# Substitutions in a minibinder against the Obg G domain

The target is the OBG-type G domain of the GTPase Obg from Bdellovibrio bacteriovorus.

Target sequence: ADVGIVGFPNAGKSTLISRISAARPKIADYPFTTLTPNLGVVKAGDYSSFVVADIPGLVKGAHAGVGLGIQFLKHIERTRLFIHLVDASGMSGRDPLEDYTDINNELKMYDENNQDKEGFFPLSTRPQLVVLNKIDTLSESQLTKLKKQFKEASGSEPFAISAVTGKNIKEFVQELARQIL

Starting minibinder, 94 residues: GMYDFLEEEGMLDDLEEAFDEIMDILEDNYGIEPTEDEKELFSDSLDTGDIFQNLMYFLQEYFDEFEDMPDELKGLVMDILGFFMDYQTYELLQ

Predicted complex (target, then binder):
């Protein structure tokens, strides 16, 4: 995949992929749903496209003490950019900035656990596009405050979207395409 | 199909080795062997592109959750998933 999505399960990763994808594979129902790949092709113009994927087991495997196999590491090396998707609503009772930090700590633990393997390519230092999702639940002042917090934490202005309502999705896809193509 | 894709990319031997190692672990540590029908299904799965799905159905008979599998087995299952994701990506980009 060209672009990977990281974030907590409640962040809306599947909804985002569905919203931005022009084509998705048919996936047969099978057990161990935590290992279900979630892929989509995003159209960026008449002749340009790229692949976005939620890579199952990546973060969970890193902190559970499970070393990923060398062959799996080779497959994820092609990911050039992460969408770091964050539930901005706070409805889960979690602080969005804590979620952001926890995911980055998981990526760092992945790197520490796998750094000695042949073909290792670090994930924690890979470029991230930080995306605040579910902004339809926020007032303008809440969103402004949160954007400032994330700019200070990540060093870049986050994108703000609502995958459910479609707010700012077009602008987000355009920026994503600009960075990957 | 998936067989041709993996062969062209030089990945077929790696997939087969990972799959064989999974079966060795299951036999050596758990006494688990696929039936002749299951072996035929796995062989056919490379043509149909269903090898990961069929492996998951097979493993479900012996483990309740992915997390219940031993660490060595988890890594190899992730390797098979990686090959499956590469094929899905290839198929989508056609």
């Amino acid at each position: 995949a060209d672009v990977g999505i990281v974030g907590f399960p409640n962040a809306g990763k599947s909804t985002l992929i569905s919203r931005i994808s022009a084509a998705r594979p048919k996936i047969a129902d099978y057990p161990f749903t935590t290992l279900t790949p979630n892929l989509g092709v995003v159209k960026a113009g008449d002749y340009s496209s790229f692949v976005v994927a939620d890579i199952p087991g990546l973060v969970k495997g890193a902190h559970a003490g499970v070393g990923l196999g060398i062959q799996f590491l080779k497959h994820i090396e092609r990911t050039r950019l992460f969408i770091h998707l964050v539930d901005a609503s706070g409805m889960s009772g979690r602080d969005p900035l804590e979620d952001y930090t926890d995911i980055n700590n998981e990526l760092k633990m992945y790197d520490e656990n796998n750094q000695d393997k042949e073909g290792f390519f670090p994930l924690s230092t890979r470029p991230q596009l930080v995306v605040l999702n579910k902004i339809d639940t926020l007032s303008e002042s809440q969103l402004t405050k949160l954007k400032k917090q994330f700019k200070e934490a990540s060093g870049s202005e986050p994108f703000a979207i609502s995958a459910v309502t479609g707010k700012n999705i077009k602008e987000f896809v355009q920026e994503l395409a600009r960075q990957i193509l | 199909g998936m067989y041709d894709f993996l062969e062209e990319e030089g990945m077929l031997d790696d997939l087969e080795e990972a799959f064989d190692e999974i079966m060795d672990i299951l036999e050596d540590n758990y006494g688990i062997e696929p039936t002749e029908d299951e072996k035929e299904l796995f062989s056919d799965s490379l043509d149909t592109g269903d090898i990961f799905q069929n492996l998951m159905y097979f493993l479900q008979e012996y483990f309740d959750e992915f997390e219940d599998m031993p660490d060595e087995l988890k890594g190899l299952v992730m390797d098979i998933l990686g090959f499956f994701m590469d094929y899905q990506t290839y198929e989508l980009l056609q």

The site spans the target's Ala23–Phe32 loop, a nonpolar patch around Pro37, Leu39, Val41 and Val51, and the loop and helix from Val66 to Arg78. The binder meets it mainly through helices 4 and 5. All structures and binding outcomes here are computed rather than measured. Each candidate is compared with the baseline, the best design so far.

## 1. p.Leu59Tyr/p.Met85Tyr/p.Gln88Trp

Predicted affinity is flagged slightly down for p.Leu59Tyr/p.Met85Tyr/p.Gln88Trp. In binder helix 4, Tyr59 rests on target Phe32 as leucine does. In helix 5, Tyr85 extends to target His75, and Trp88 to target Ile27 and Pro37. Elsewhere, binder Phe52 loses target Leu35, so the larger rings may disturb the overall fit. The starting design remains the baseline.

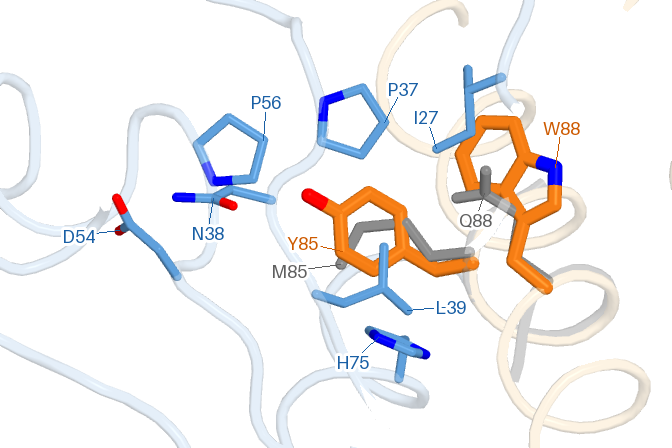
Binder p.Met85Tyr/p.Gln88Trp near target Ile27, Pro37, Pro56 and His75, with old side chains gray, new ones orange and target residues blue. In every panel, a dashed line is a polar contact in that particular model; some don't hold up in repeat predictions, and the text doesn't count them.

## 2. p.Tyr3Glu/p.Asp79Asn

Modelled binding after p.Tyr3Glu/p.Asp79Asn remains comparable. Binder position 3, in helix 1, has no lasting target contact either way. In helix 5, Asp79 hydrogen-bonds to the backbone of target Gln71 and Phe72, while Asn79 bonds to that of Ile70 and Gln71. A neutral amide apparently serves much like the carboxylate. Neither substitution is kept.

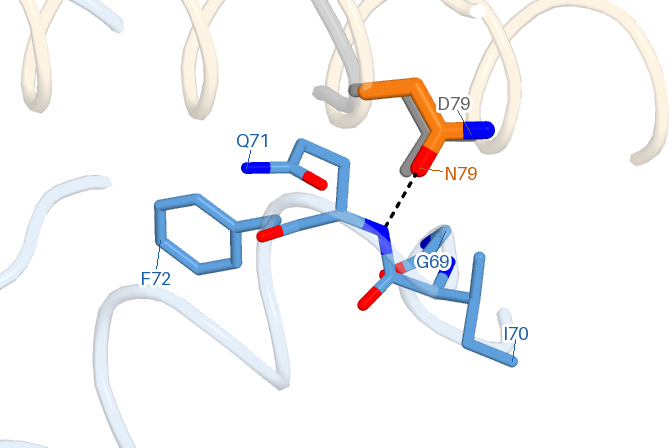
Binder p.Asp79Asn beside target Gly69, Ile70, Gln71 and Phe72.

## 3. p.Gln60Val

With p.Gln60Val, predicted affinity stays about where it is. Both side chains lie against target Pro31 and Phe32 from binder helix 4, which suggests that this contact uses glutamine's carbon atoms more than its amide. The baseline is unchanged.

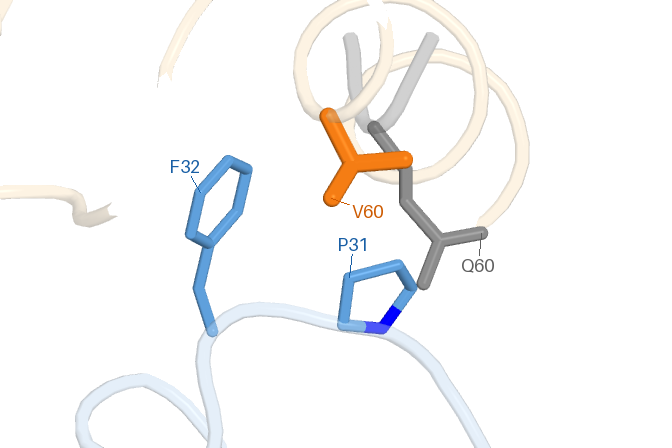
Binder p.Gln60Val beside target Pro31 and Phe32.

## 4. p.Met56Leu/p.Gln88Met/p.Thr89Glu

Predicted affinity is flagged slightly up for p.Met56Leu/p.Gln88Met/p.Thr89Glu. In binder helix 4, Leu56 keeps target Tyr30, Pro31 and Phe32 and adds Leu35. Binder Met88 reaches beyond target Pro25 to Ile27, Pro37 and Leu39, a surface that plausibly suits a flexible nonpolar chain. Next to it, Glu89 retains target Val51 and gains a hydrogen bond to the backbone of target Ala1. The effects cannot be separated, and all three substitutions enter the baseline.

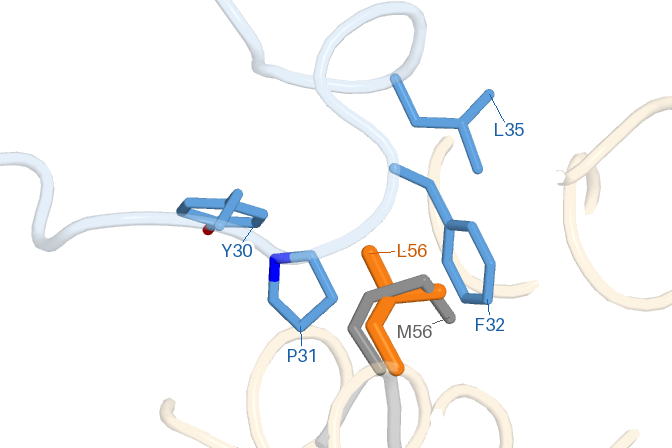
Binder p.Met56Leu among target Tyr30, Pro31, Phe32 and Leu35.

## 5. p.Met69Ile/p.Glu89Ile

Computed binding after p.Met69Ile/p.Glu89Ile remains comparable. Binder loop residue 69 touches target Phe32 in both forms. Binder Ile89 gives up the bond to target Ala1 and sits against Leu39 and Val51, so nonpolar contact may compensate for the polar loss. The baseline stands.

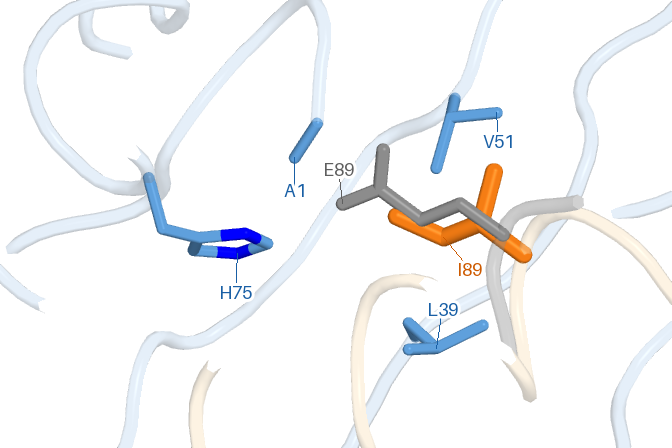
Binder p.Glu89Ile near target Ala1, Leu39, Val51 and His75.

## 6. p.Met85Ile/p.Asp86Gln/p.Glu89Leu

With p.Met85Ile/p.Asp86Gln/p.Glu89Leu, expected affinity holds roughly steady. Along binder helix 5, Ile85 exchanges target Pro56 for Leu39, and Leu89 exchanges target Ala1 for Leu39. Binder Gln86 still touches target His75 but lacks aspartate's hydrogen bond to it and salt bridge with target Arg78. Either those polar links matter little or the new packing offsets their loss. Nothing is carried forward.

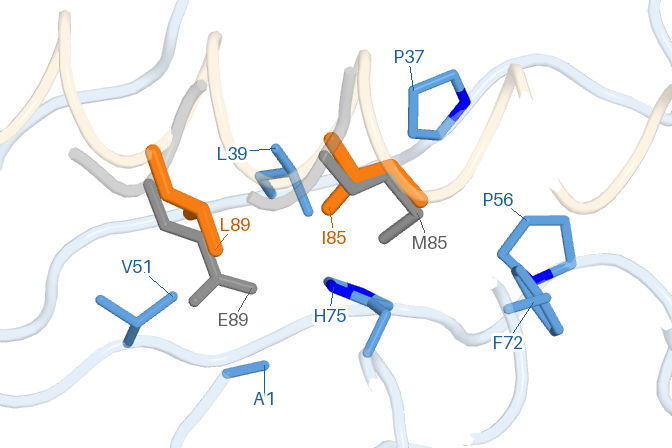
Binder p.Met85Ile/p.Glu89Leu near target Pro37, Leu39, Val51 and His75.

## 7. p.Leu56Tyr/p.Glu89Met/p.Leu92Phe

Predicted affinity is flagged sharply down for p.Leu56Tyr/p.Glu89Met/p.Leu92Phe. The binder cannot be placed reliably, so its new contacts are unknown. In the baseline, binder Leu56 nestles among target Tyr30, Pro31, Phe32 and Leu35, and Leu92, late in helix 5, among target Ala23, Arg24, Pro25, Leu39 and Val41. Aromatic rings might overfill either spot, though no single substitution can be blamed. The candidate is dropped.

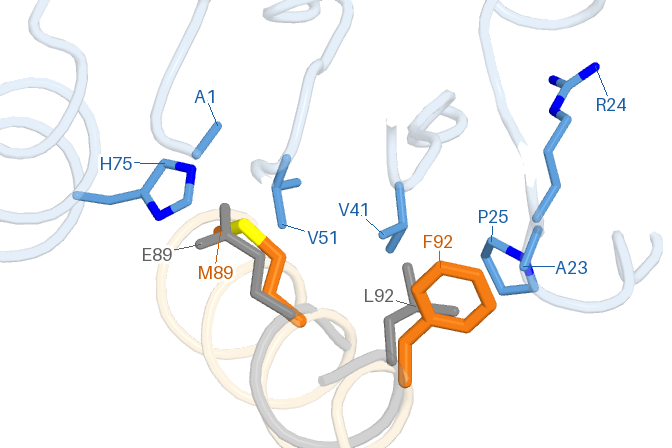
Binder p.Glu89Met/p.Leu92Phe with target Ala1, Ala23, Pro25, Val41 and Val51.

## 8. p.Asp79Asn

Modelled binding after p.Asp79Asn alone remains comparable. Binder Asn79 reproduces aspartate's hydrogen bonds to the backbone of target Gln71 and Phe72, along with its contact with Gly69. Backbone bonding therefore seems more relevant here than charge. The baseline keeps Asp79.

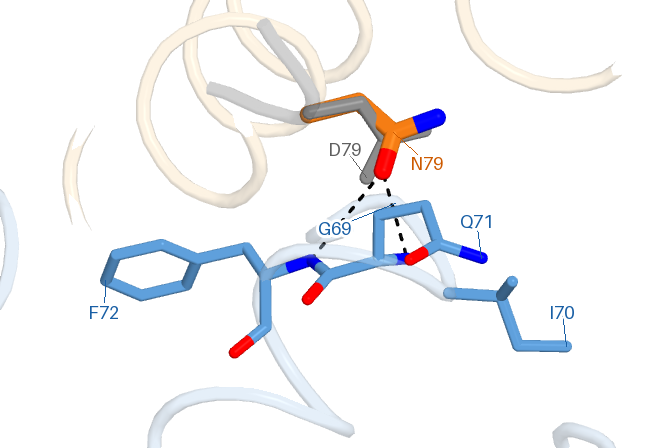
Binder p.Asp79Asn next to target Gly69, Ile70, Gln71 and Phe72.

## 9. p.Gln53Ile/p.Leu92Asp

With p.Gln53Ile/p.Leu92Asp, predicted affinity falls. In binder helix 4, Ile53 still meets target Tyr30 but cannot form glutamine's hydrogen bond to it. Binder Asp92 loses target Ala23 through Pro25 and only grazes Leu39 and Val41. A short, charged group is probably a poor match for this largely nonpolar patch, although the lost bond may also contribute. The baseline is retained.

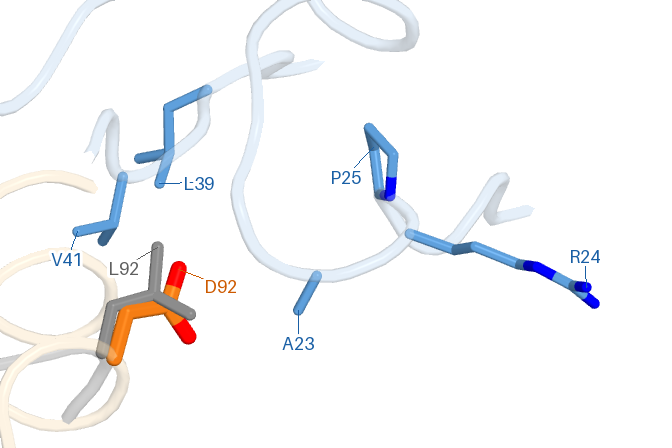
Binder p.Leu92Asp near target Ala23, Arg24, Pro25, Leu39 and Val41.

## 10. p.Gly75His

Predicted affinity is flagged flat for p.Gly75His. Binder Gly75, in helix 5, only skims the target's Gly67–Gly69 loop. Histidine lies against target Gly67 and Leu68 and hydrogen-bonds to the Gly67 backbone. These added contacts bring no evident benefit, perhaps because they replace good interactions with water. Glycine stays.

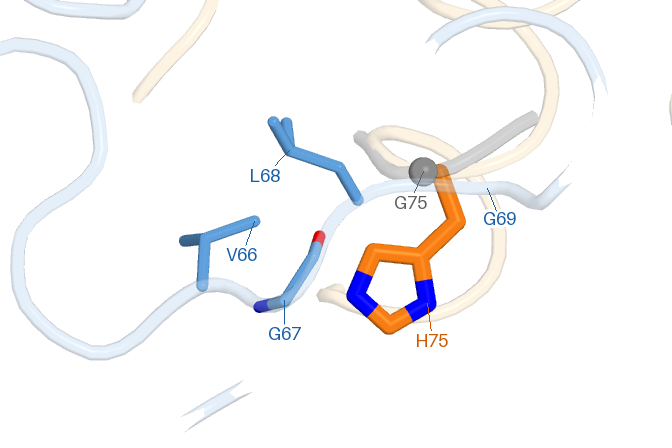
Binder p.Gly75His beside target Val66, Gly67, Leu68 and Gly69.

## 11. p.Leu15Phe/p.Lys74Gln

Computed binding after p.Leu15Phe/p.Lys74Gln improves slightly. Binder position 15, in helix 2, has no persistent target contact before or after. In binder helix 5, Gln74 brushes target Val66, whereas lysine makes no stable contact. A salt bridge also appears between binder Glu67 and target Lys60. The substituted residues' own contacts do not explain the gain, which may be indirect. Both join the baseline.

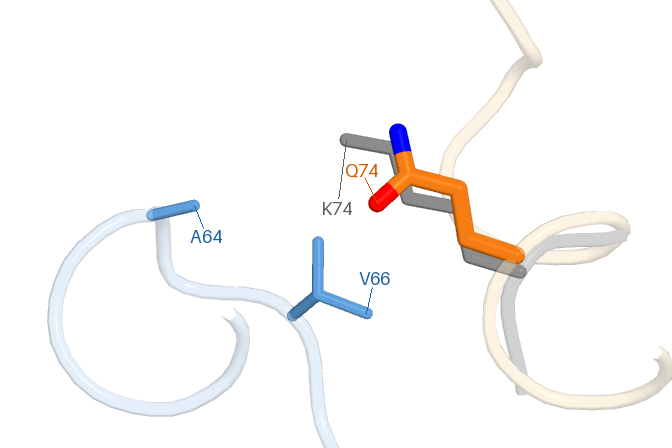
Binder p.Lys74Gln near target Ala64 and Val66.

## 12. p.Asp64Gly/p.Phe84Val

With p.Asp64Gly/p.Phe84Val, expected affinity falls. Binder loop residue 64 stays at the fringe of target Phe32. In helix 5, Phe84 spans target Tyr30 and Pro37, while the shorter Val84 holds neither. Lost reach is a plausible cause, but glycine could also loosen the loop. Neither substitution is kept.

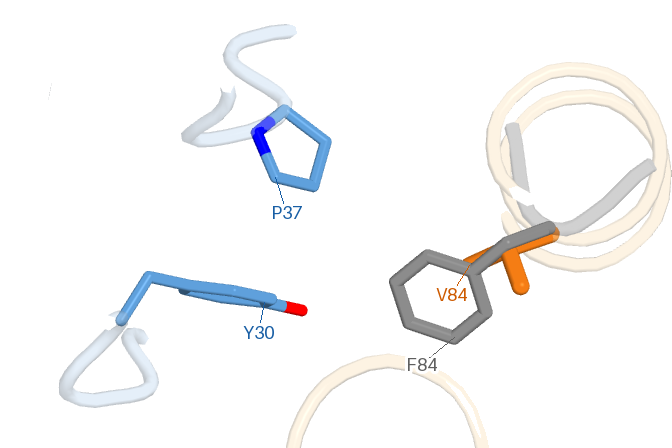
Binder p.Phe84Val with target Tyr30 and Pro37.

## 13. p.Phe84His

Predicted affinity is flagged up for p.Phe84His. Binder His84 gives up target Pro37 but stays against Tyr30 and now hydrogen-bonds to it. Binder Gln53 also bonds to that tyrosine, while it and binder Tyr57 release the backbone of target Asp29. This lone substitution accounts for the gain, probably because histidine offers the tyrosine both a ring and a polar partner. His84 enters the baseline.

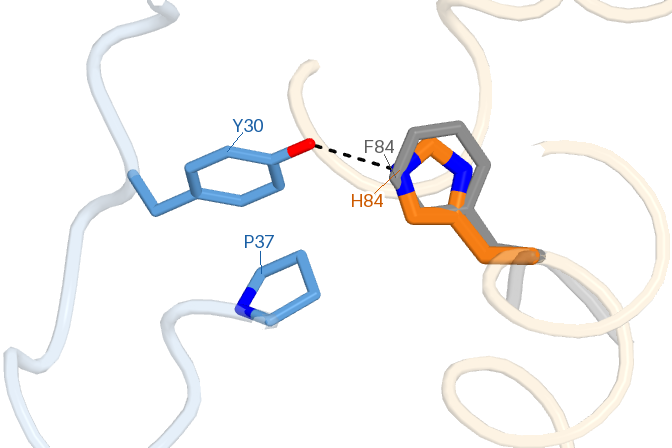
Binder p.Phe84His with target Tyr30 and Pro37.

## 14. p.Met11Glu/p.Gln53Phe/p.Tyr57Trp

Modelled binding after p.Met11Glu/p.Gln53Phe/p.Tyr57Trp deteriorates greatly. In binder helix 2, Glu11 replaces a faint contact with target Arg78 by a salt bridge to target Lys74. In helix 4, Phe53 touches target Tyr30 without glutamine's hydrogen bond, and Trp57 spreads from target Pro31 onto Tyr30. Meanwhile, binder Phe52 loses target Tyr30 and binder Leu56 loses target Leu35. Crowding around the tyrosine is a possible cause, though no substitution is isolated. The baseline stands.

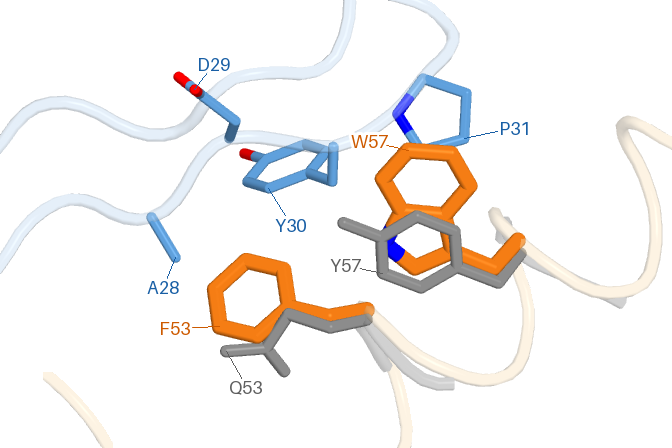
Binder p.Gln53Phe/p.Tyr57Trp beside target Ala28, Asp29, Tyr30 and Pro31.

## 15. p.Tyr3Glu/p.Phe63Tyr/p.Asp79Asn

With p.Tyr3Glu/p.Phe63Tyr/p.Asp79Asn, predicted affinity falls. Binder position 3 remains off the interface, and loop residue 63 only grazes target Phe32 either way. Binder Asn79 keeps the backbone bond to target Gln71 but loses the one to Phe72, without the Ile70 replacement seen in candidate 2. That may matter, but asparagine is tolerated in earlier candidates, so the cause is uncertain. The candidate is set aside.

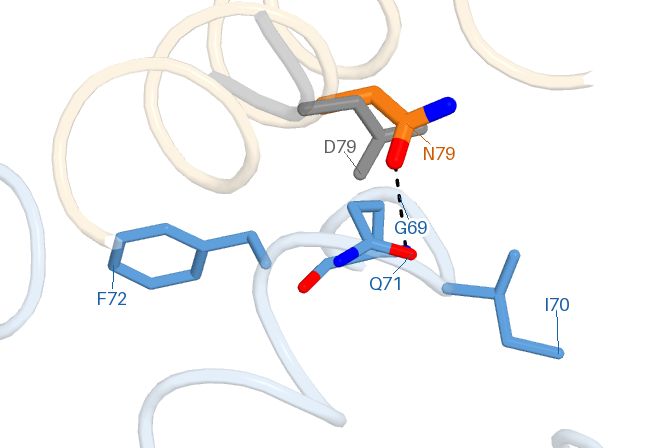
Binder p.Asp79Asn with target Gly69, Ile70, Gln71 and Phe72.

## 16. p.Phe5Tyr/p.Gln60Ala/p.Phe63Tyr

Predicted affinity is flagged flat for p.Phe5Tyr/p.Gln60Ala/p.Phe63Tyr. Binder position 5, in helix 1, gains no lasting contact, and position 63 remains marginal. Binder Ala60 loses target Pro31 but keeps Phe32, again suggesting that glutamine is dispensable there. The baseline is unchanged.

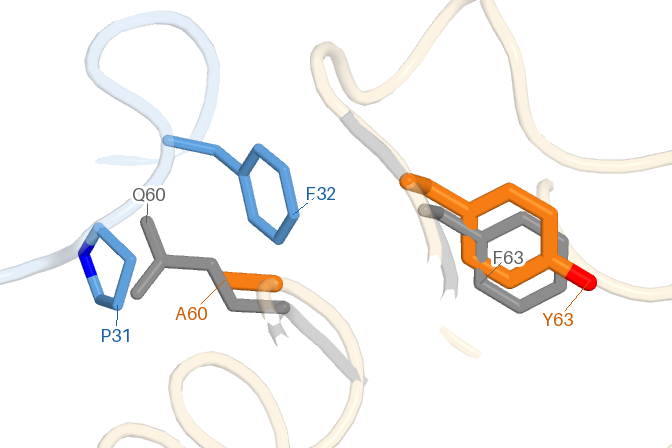
Binder p.Gln60Ala/p.Phe63Tyr near target Pro31 and Phe32.

## 17. p.Gln60Ala/p.Glu89Val

Computed binding after p.Gln60Ala/p.Glu89Val deteriorates. Binder Ala60 again holds only target Phe32. Binder Val89 keeps target Val51 but loses Leu39 and the bond to Ala1. Because candidate 16 tolerates Ala60, valine is the likelier cause. It may be too short to compensate through target Leu39, as isoleucine and leucine appear to do. Neither substitution is kept.

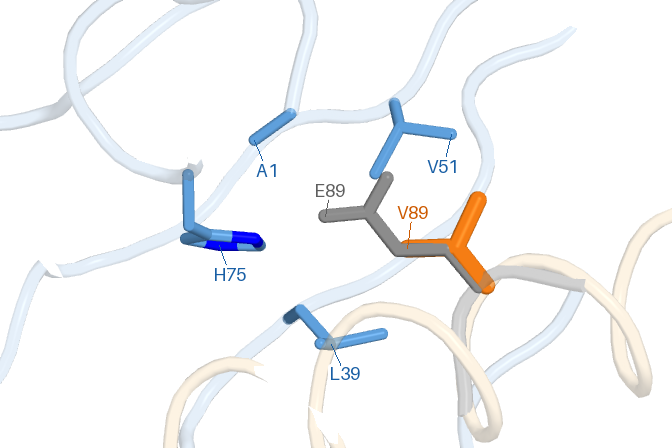
Binder p.Glu89Val near target Ala1, Leu39, Val51 and His75.

## Final design and what the predictions favor

The best design is candidate 13, which carries p.Leu15Phe/p.Met56Leu/p.Lys74Gln/p.Phe84His/p.Gln88Met/p.Thr89Glu. Its predicted binding is far better than that of the starting design, and its interface is modelled with moderate confidence.

Final sequence: GMYDFLEEEGMLDDFEEAFDEIMDILEDNYGIEPTEDEKELFSDSLDTGDIFQNLLYFLQEYFDEFEDMPDELQGLVMDILGFHMDYMEYELLQ

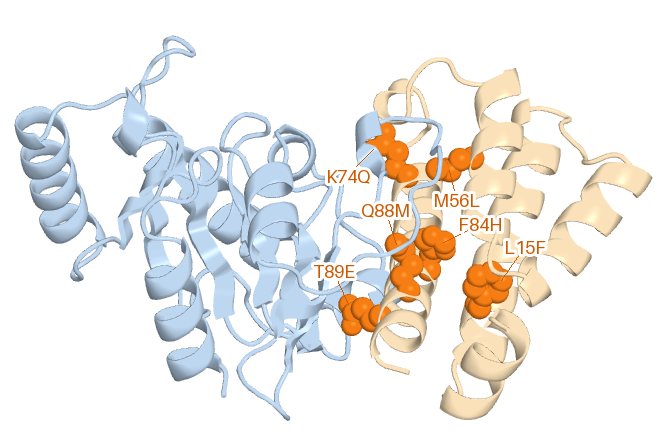
The whole final complex, with the target pale blue, the binder pale orange and side chains that differ from the start as orange spheres.

Around target Tyr30, the predictions favor partners that both pack and hydrogen-bond: histidine at binder position 84, the clearest single gain, and probably glutamine at 53. Binder Phe52, Leu56, Leu59, Phe66 and Met69 supply nonpolar cover for the target's Tyr30–Leu35 stretch, while binder position 60 accepts smaller residues.

On the surface from target Pro25 to Val51, the favored arrangement is methionine at binder position 88, leucine at 92, and a residue at 89 long enough to reach target Ala1 or Leu39. Against the target's Gln71–Arg78 helix, binder position 79 appears to need a backbone hydrogen-bond partner, with aspartate the more consistent choice. Binder Asp86 adds a salt bridge that may be replaceable.

The changes to avoid are inferred from combined substitutions. The predictions disfavor a negative charge at binder position 92, valine at 84 or 89, and added aromatic bulk at 53, 56, 57 or 92, with a milder warning against large rings at 85 and 88.